Engineer: The target is a bacterial MaoC-like domain-containing protein.

Target sequence: MTVLTAPAELRATRQFDQETINRYADLVGDHNPIHVDEEFARSTPFGGTIAHGMLVLSLASNMLEKQFGDRWRASGKLKVRFKAPTKSGATVTAQASLKEGEQPADNKIATYRVECRNEQREVVIVGTAQVTL

Starting binder: MSKEEKLYLSALLGLSKVEYKVRRKNGKYIIEVEDYKHKLPDDDYALIVKIDKIILYDNLEFELEFTIKERIDQ

Predicted complex (target, then binder):
């Protein structure tokens, strides 16, 4: 049988500056003022603009896509909980750890615990990812 | 759902243009959307994902499940 192709750990880091947030807003058509209007966002409990949750999640999904390519597209699943917003300018690190108990089969499913943390070490996203090897 | 809960859902998921149904169950909201697809960007491409399940909890955390569907080059 082939050597395990699912790495024990994956990591990716990205800064979500306002320019990045604005480009995402244009890409998906979501210009909610909490993301793009600094004056509006300053008056909210967030104290400033925040990144779209799906934009931040894309860091984790893209990390898995770069590792697994077509297998991620064909079989990828994410189950995540959003724990906190990501303020404009924050740097987020996504980290995935392979879960123990991976089944030995030709159609083996690799399951990762996924966490995304900002530079203050606050968890913004937590969950699991599955890919069929 | 409260105004604050709707704001969080919209800010995190961008559901302002999508029809959805909300059910209250066991102290949480289950958000049902049909065939909702979304783009996850990267430098060279975007992935189209189908959002399968959304749960909003009373503490304003929410849970999302989705399946990757396709890649689009940018």
């Amino acid at each position: 049988m082939t050597v395990l192709t699912a790495p024990a750990e994956l990591r990716a880091t990205r800064q979500f500056d306002q320019e990045t947030i604005n480009r995402y807003a244009d890409l998906v058509g979501d210009h909610n003022p909490i993301h793009v209007d600094e004056e509006f966002a300053r008056s909210t409990p967030f104290g400033g603009t925040i990144a779209h949750g799906m934009l931040v999640l894309s860091l984790a999904s893209n990390m898995l896509e770069k590792q697994f390519g077509d297998r991620w597209r064909a079989s990828g699943k994410l189950k995540v909980r959003f724990k906190a917003p990501t303020k404009s300018g924050a740097t987020v690190t996504a980290q995935a750890s392979l879960k123990e108990g991976e089944q030995p089969a030709d159609n083996k499913i690799a399951t990762y615990r996924v966490e995304c943390r900002n530079e203050q070490r606050e968890v913004v996203i937590v969950g699991t990812a599955q890919v069929t090897l | 759902m409260s105004k604050e809960e709707k704001l969080y859902l919209s800010a995190l998921l961008g559901l302002s243009k999508v029809e959805y149904k909300v059910r209250r169950k066991n102290g949480k909201y289950i958000i049902e959307v049909e065939d909702y697809k979304h783009k996850l960007p990267d430098d060279d491409y975007a992935l189209i994902v189908k959002i399968d399940k959304i749960i909003l909890y009373d503490n304003l955390e929410f849970e999302l499940e989705f399946t990757i569907k396709e890649r689009i080059d940018q």

Analyst: All structures and binding effects discussed here are computed predictions rather than measurements.

Engineer: What does Ile51His, in the binder's fourth strand, do?

Analyst: It ranks worse than the starting design, which remains the reference. Ile51 only grazes the target's Met54, and the histidine variant cannot be placed reliably, so the contacts leave the loss unexplained.

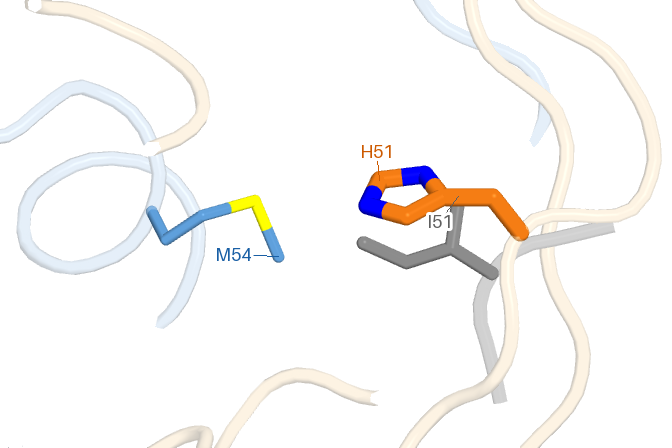
Ile51His beside target Met54, with the old side chain gray, the new one orange and the target blue. Each close-up shows one of several predicted models, with close polar atoms joined by dashes; only those that persist from model to model count as bonds in the text.

Engineer: And Leu64Asp, in the fifth strand?

Analyst: Predicted affinity falls. Leu64 rests against target Val80, and their backbones hydrogen-bond. The variant has no dependable pose, plausibly because a charge is costly in that nonpolar spot.

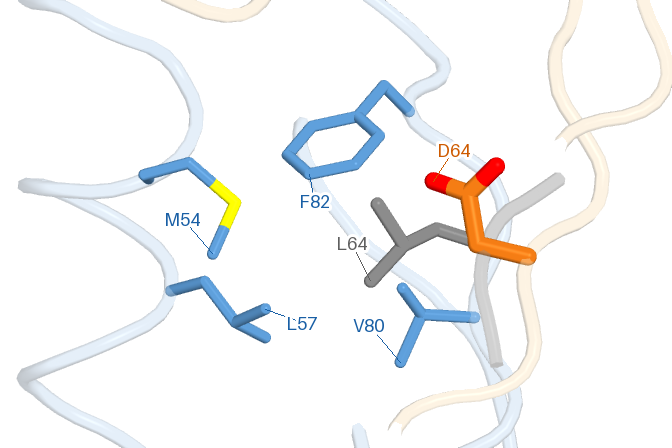
Leu64Asp with target Met54, Leu57, Val80 and Phe82.

Engineer: How about Pro41Phe, in the third strand?

Analyst: That is a predicted gain, and it becomes the reference. Proline touches the target's Tyr24, Leu27 and Ser58. Phenylalanine keeps Tyr24 and Leu27, reaches Arg23 and Leu55, and forms backbone hydrogen bonds to Ser58 as well as Asn62. Its larger ring and the backbone NH that proline lacks may both help. Binder Asp43 also gains salt bridges to target Arg14 and Arg23.

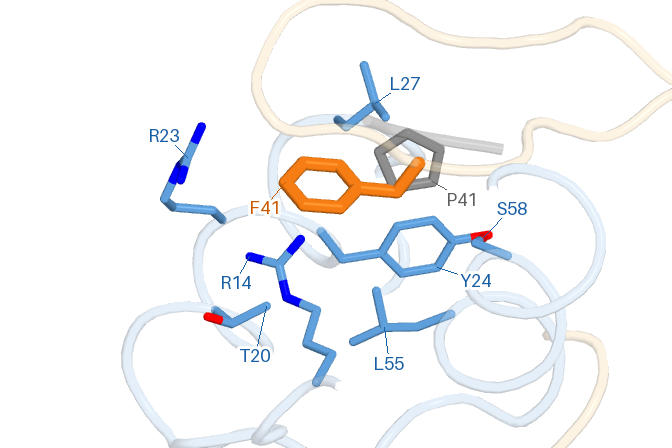
Pro41Phe among target residues including Arg23, Tyr24, Leu27, Leu55 and Ser58.

Engineer: What follows from Glu65Gly, in the binder's fifth strand?

Analyst: The ranking holds about level, so the reference stays. A salt bridge to target Lys79 disappears, while contacts form elsewhere, including binder Leu64 against target Val80. The bridge may be dispensable, or its loss offset.

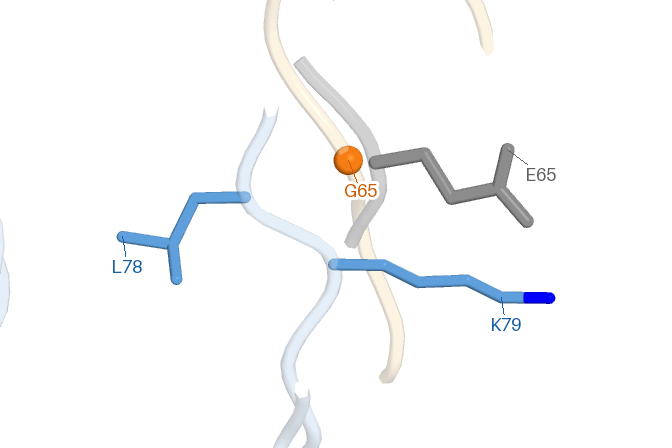
Glu65Gly beside target Leu78 and Lys79.

Engineer: And Lys39Arg, in the third strand?

Analyst: By the model, binding becomes less likely. Arginine keeps the backbone hydrogen bond to target Tyr24 and the contact with Leu27, but loses Val28. With charge unchanged, that packing may be the difference.

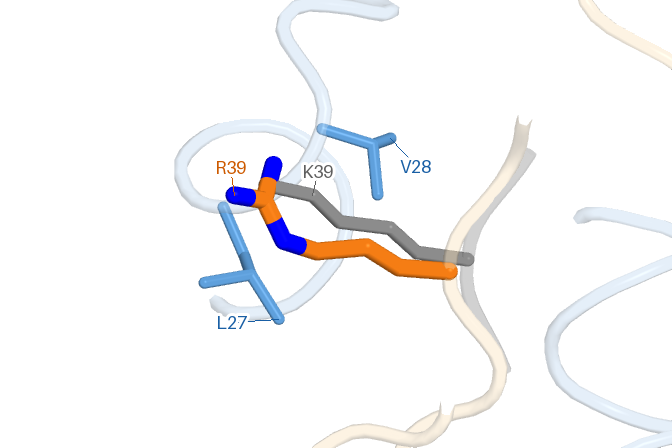
Lys39Arg beside target Leu27 and Val28.

Engineer: What about Lys69Trp, in the fifth strand?

Analyst: This step ranks worse. Lysine just brushes target Arg73, and tryptophan finds no lasting partner. Binder Thr67 picks up target Lys77, but the contacts offer no clear cause.

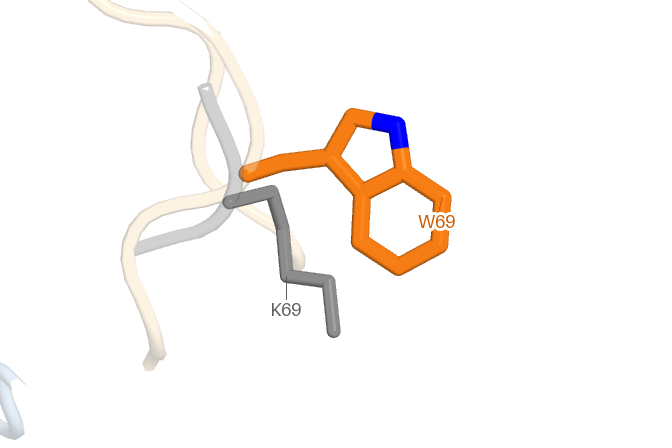
Lys69Trp, with no target residue near enough to draw.

Engineer: How does Tyr45Gln fare, in the fourth strand?

Analyst: Predicted affinity falls sharply. Tyrosine hydrogen-bonds to target Asn62 and lies against target Glu65. Glutamine may be unable to do both, though its complex is too uncertain to interpret.

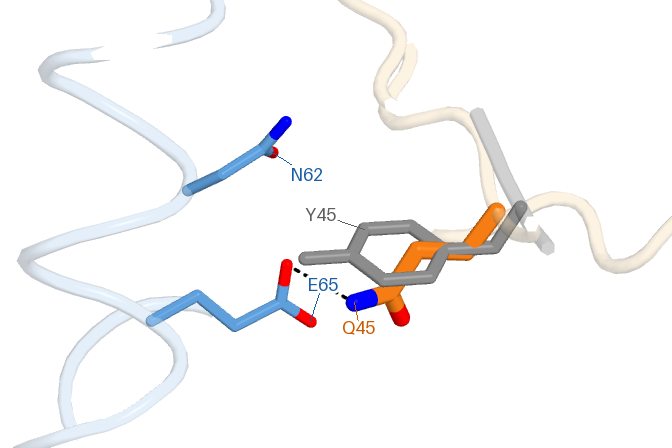
Tyr45Gln with target Asn62 and Glu65.

Engineer: And Glu61Asn, in the fifth strand?

Analyst: It brings a predicted loss. Glutamate forms salt bridges with the target's Arg81 and Lys83, whereas the shorter, neutral asparagine scarcely reaches Phe82 and Lys83. This basic patch appears to favor a negative charge.

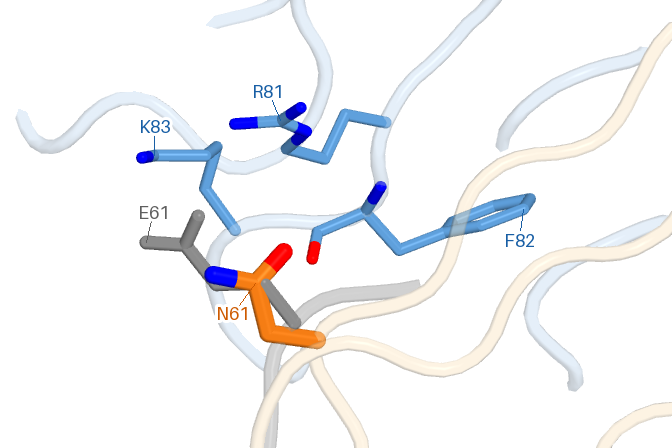
Glu61Asn beside target Arg81, Phe82 and Lys83.

Engineer: What does Leu12Val do in the first helix?

Analyst: Predicted affinity rises, and the mutation is carried forward. In the reference, leucine only skims target Gly53, Met54 and Phe82. Valine nestles against Gly53 and Phe82 and bonds backbone to backbone with Met54. Binder Leu7 and Ala11 also meet target Pro45 and Phe46, respectively, suggesting that the shorter side chain lets the helix seat better.

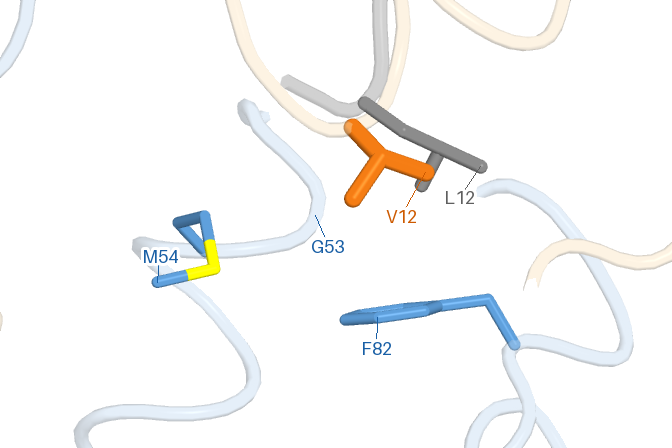
Leu12Val with target Gly53, Met54 and Phe82.

Engineer: What about Tyr45Leu?

Analyst: It ranks far worse. Leucine still touches target Glu65 but lacks tyrosine's hydrogen bond to Asn62, and the binder's helix loses some packing. Hydrophobic contact alone seems insufficient here.

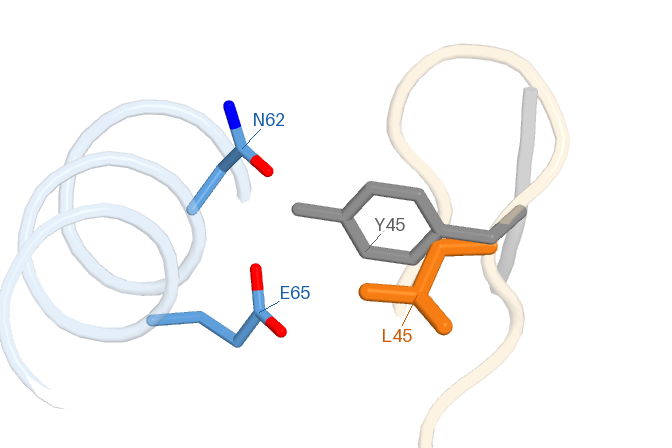
Tyr45Leu beside target Asn62 and Glu65.

Engineer: And Leu64Trp?

Analyst: The predicted loss is large. Both residues contact target Met54 and Phe82 and pair with Val80's backbone. However, binder Leu7 and Ala11 lose contacts with target Pro45, Phe46 and Gly53, so the bulky ring may displace the helix.

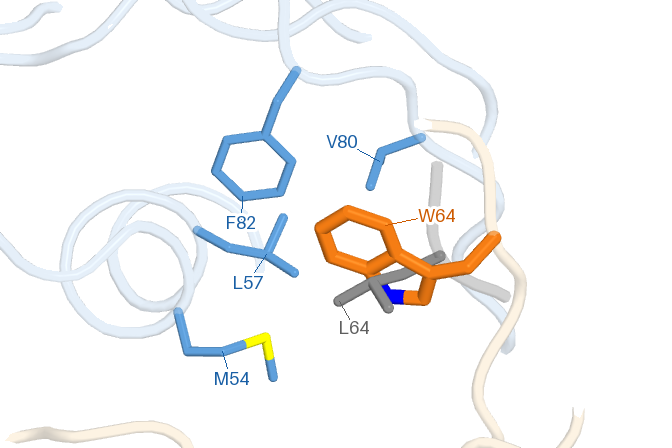
Leu64Trp among target Met54, Leu57, Val80 and Phe82.

Engineer: How about Leu47Lys, in the fourth strand?

Analyst: The model makes it much less likely to bind. Leucine lies against target Glu65 and Arg73. Lysine adds a salt bridge to that glutamate and a hydrogen bond to target Asn62, but leaves Arg73, and some helix contacts go too. The new polar bonds may not repay the lost packing and the cost of stripping water from a charge.

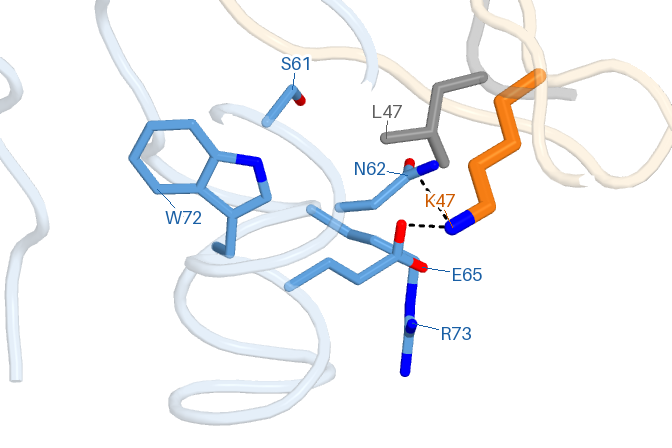
Leu47Lys with target Ser61, Asn62, Glu65, Trp72 and Arg73.

Engineer: And next door, Ala46Ile?

Analyst: This ranks better and becomes the reference. Alanine hardly reaches target Leu27, while isoleucine packs against it, probably covering more hydrophobic surface. Binder Asp42 also gains a salt bridge to target Lys66, and binder Tyr45 settles against target Asn62.

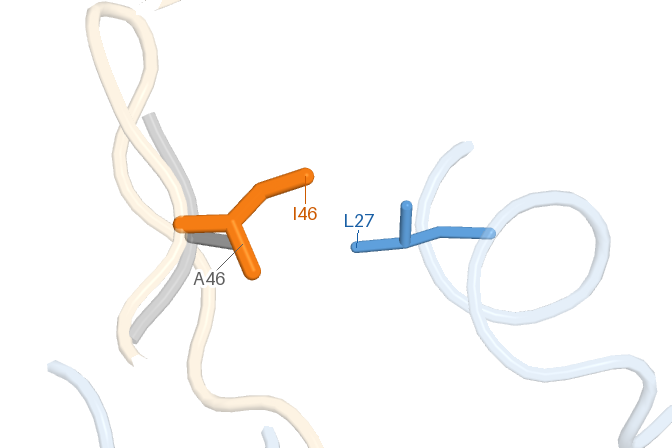
Ala46Ile beside target Leu27.

Engineer: What does Arg71Glu do in the fifth strand?

Analyst: Predicted affinity falls steeply. Arginine forms a salt bridge with target Glu65 despite sitting beside the target's positive Arg73. Glutamate pairs with Arg73 instead, while binder Tyr45 loses target Asn62 and binder Asp42 loses its bridge to target Lys66. The original pairing may hold this region in place.

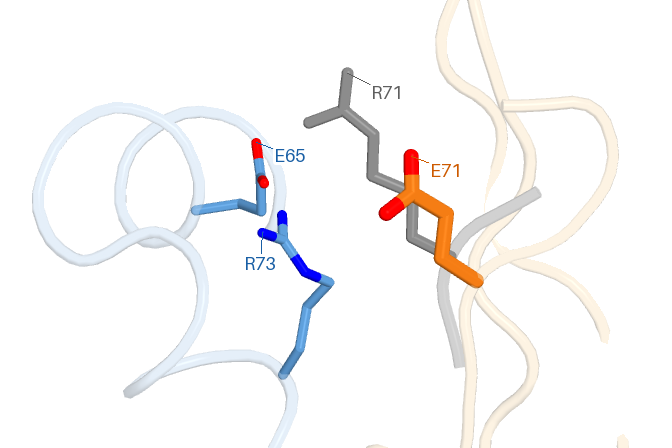
Arg71Glu with target Glu65 and Arg73.

Engineer: Back in the helix, what about Val12Ala?

Analyst: That step is a predicted loss. The backbone bond to target Met54 survives, but packing against Gly53 and Phe82 does not. Alanine seems too small where leucine seemed too large.

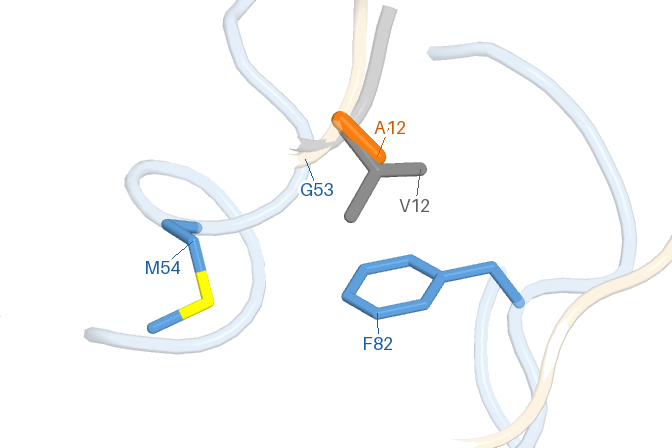
Val12Ala beside target Gly53, Met54 and Phe82.

Engineer: And Glu70Trp, in the fifth strand?

Analyst: Predicted affinity is essentially unchanged, and the mutation is not kept. Either residue makes only glancing contact with target Arg73, so the ring apparently has little to engage.

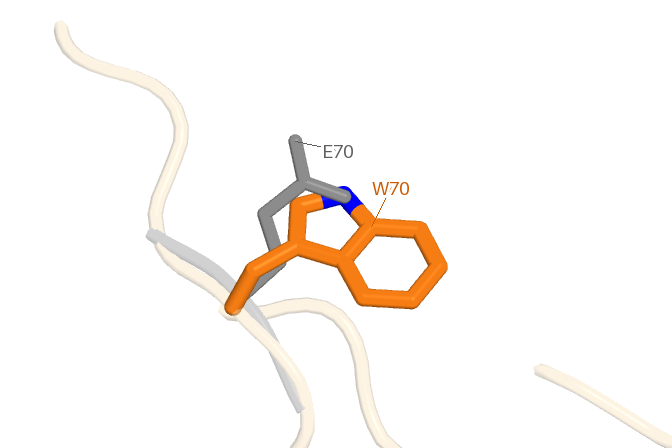
Glu70Trp, with no target residue close enough to show.

Engineer: How does Glu61Tyr compare?

Analyst: It ranks far worse. Tyrosine still lies against target Arg81 and Lys83 and hydrogen-bonds to Arg81, but the salt bridges vanish. As with asparagine, the missing charge is a likely cause.

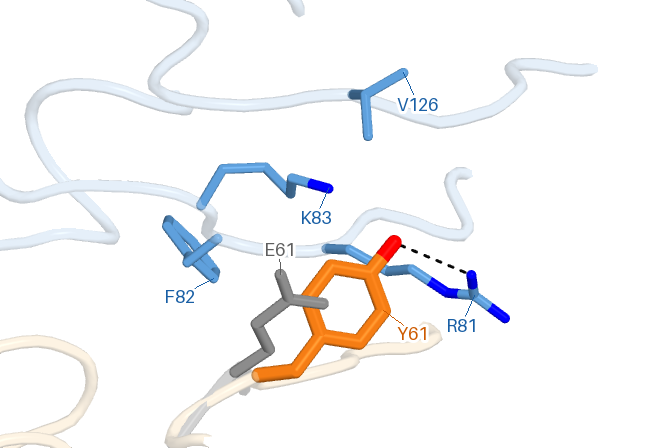
Glu61Tyr with target Arg81, Phe82, Lys83 and Val126.

Engineer: What about the neighboring Phe62Val?

Analyst: It is more likely to bind, by the model, and becomes the reference. Both residues touch target Phe82 and pair with its backbone. Elsewhere, binder Val12 trades packing against target Gly53 for a backbone hydrogen bond, and binder Leu64 leaves target Met54. These shifts do not clearly explain the gain.

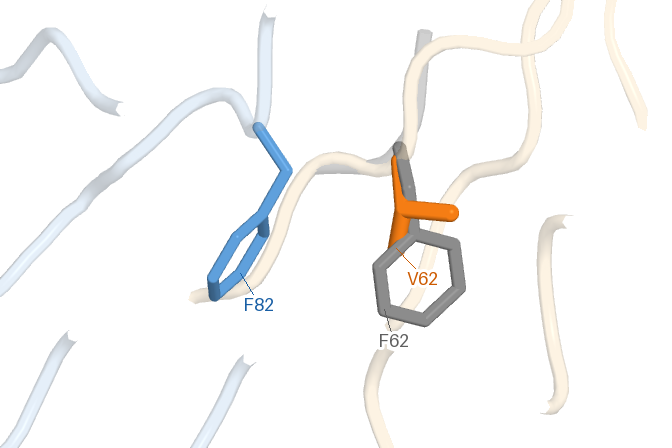
Phe62Val beside target Phe82.

Engineer: And Tyr45Leu on this reference?

Analyst: Predicted affinity falls again, though less steeply. Leucine keeps target Glu65 but gives up both packing and hydrogen bonding with Asn62, which also loses its bond to binder Phe41. Tyrosine's combination of ring and hydroxyl appears to suit this site.

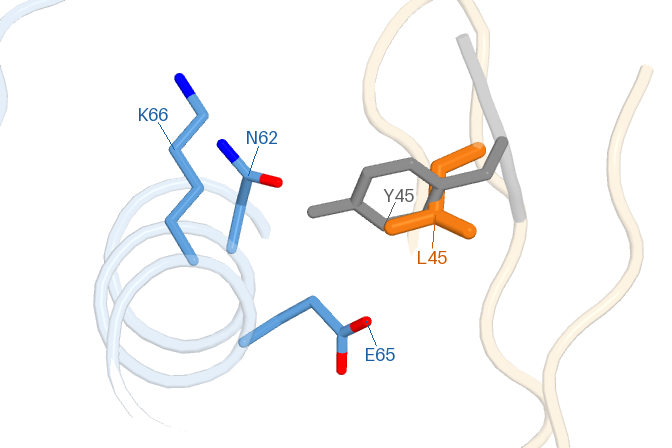
Tyr45Leu with target Asn62, Glu65 and Lys66.

Engineer: Which design ranks highest overall?

Analyst: The one carrying Leu12Val/Pro41Phe/Ala46Ile/Phe62Val. It ranks far better than the start, and its interface is predicted with confidence.

Final binder: MSKEEKLYLSAVLGLSKVEYKVRRKNGKYIIEVEDYKHKLFDDDYILIVKIDKIILYDNLEVELEFTIKERIDQ

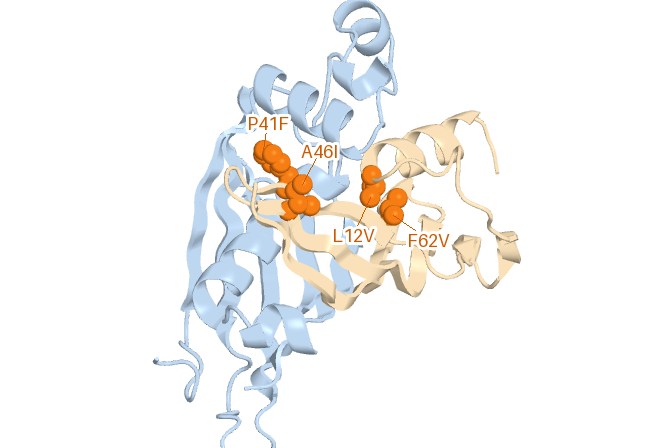
The final complex, with the target pale blue, the binder pale orange and the side chains changed from the start as orange spheres.

Engineer: What does this target want from a binder?

Analyst: The predictions favor a strand whose backbone pairs with the target's: binder Val62, Leu64, Phe66 and Ile68 bond to target Phe82, Val80, Leu78 and Gly76, respectively, while supplying hydrophobic side chains. Moderate size is preferred near target Phe82, with valine at binder positions 12 and 62 and leucine at 64. Around target Leu27, more bulk is favored, with an aromatic ring at binder position 41 and isoleucine at 46.

At the polar patches, the predictions favor binder Glu61 facing target Arg81 and Lys83, binder Tyr45 bonding to target Asn62, and binder Leu47 and Arg71 against target Glu65. They disfavor neutralizing binder position 61, reversing the charge at 71, putting lysine at 47, or putting aspartate or tryptophan at 64. Binder Lys39, Ile51 and Lys69 also outrank their replacements, whereas binder positions 65 and 70 tolerate the mutations tried.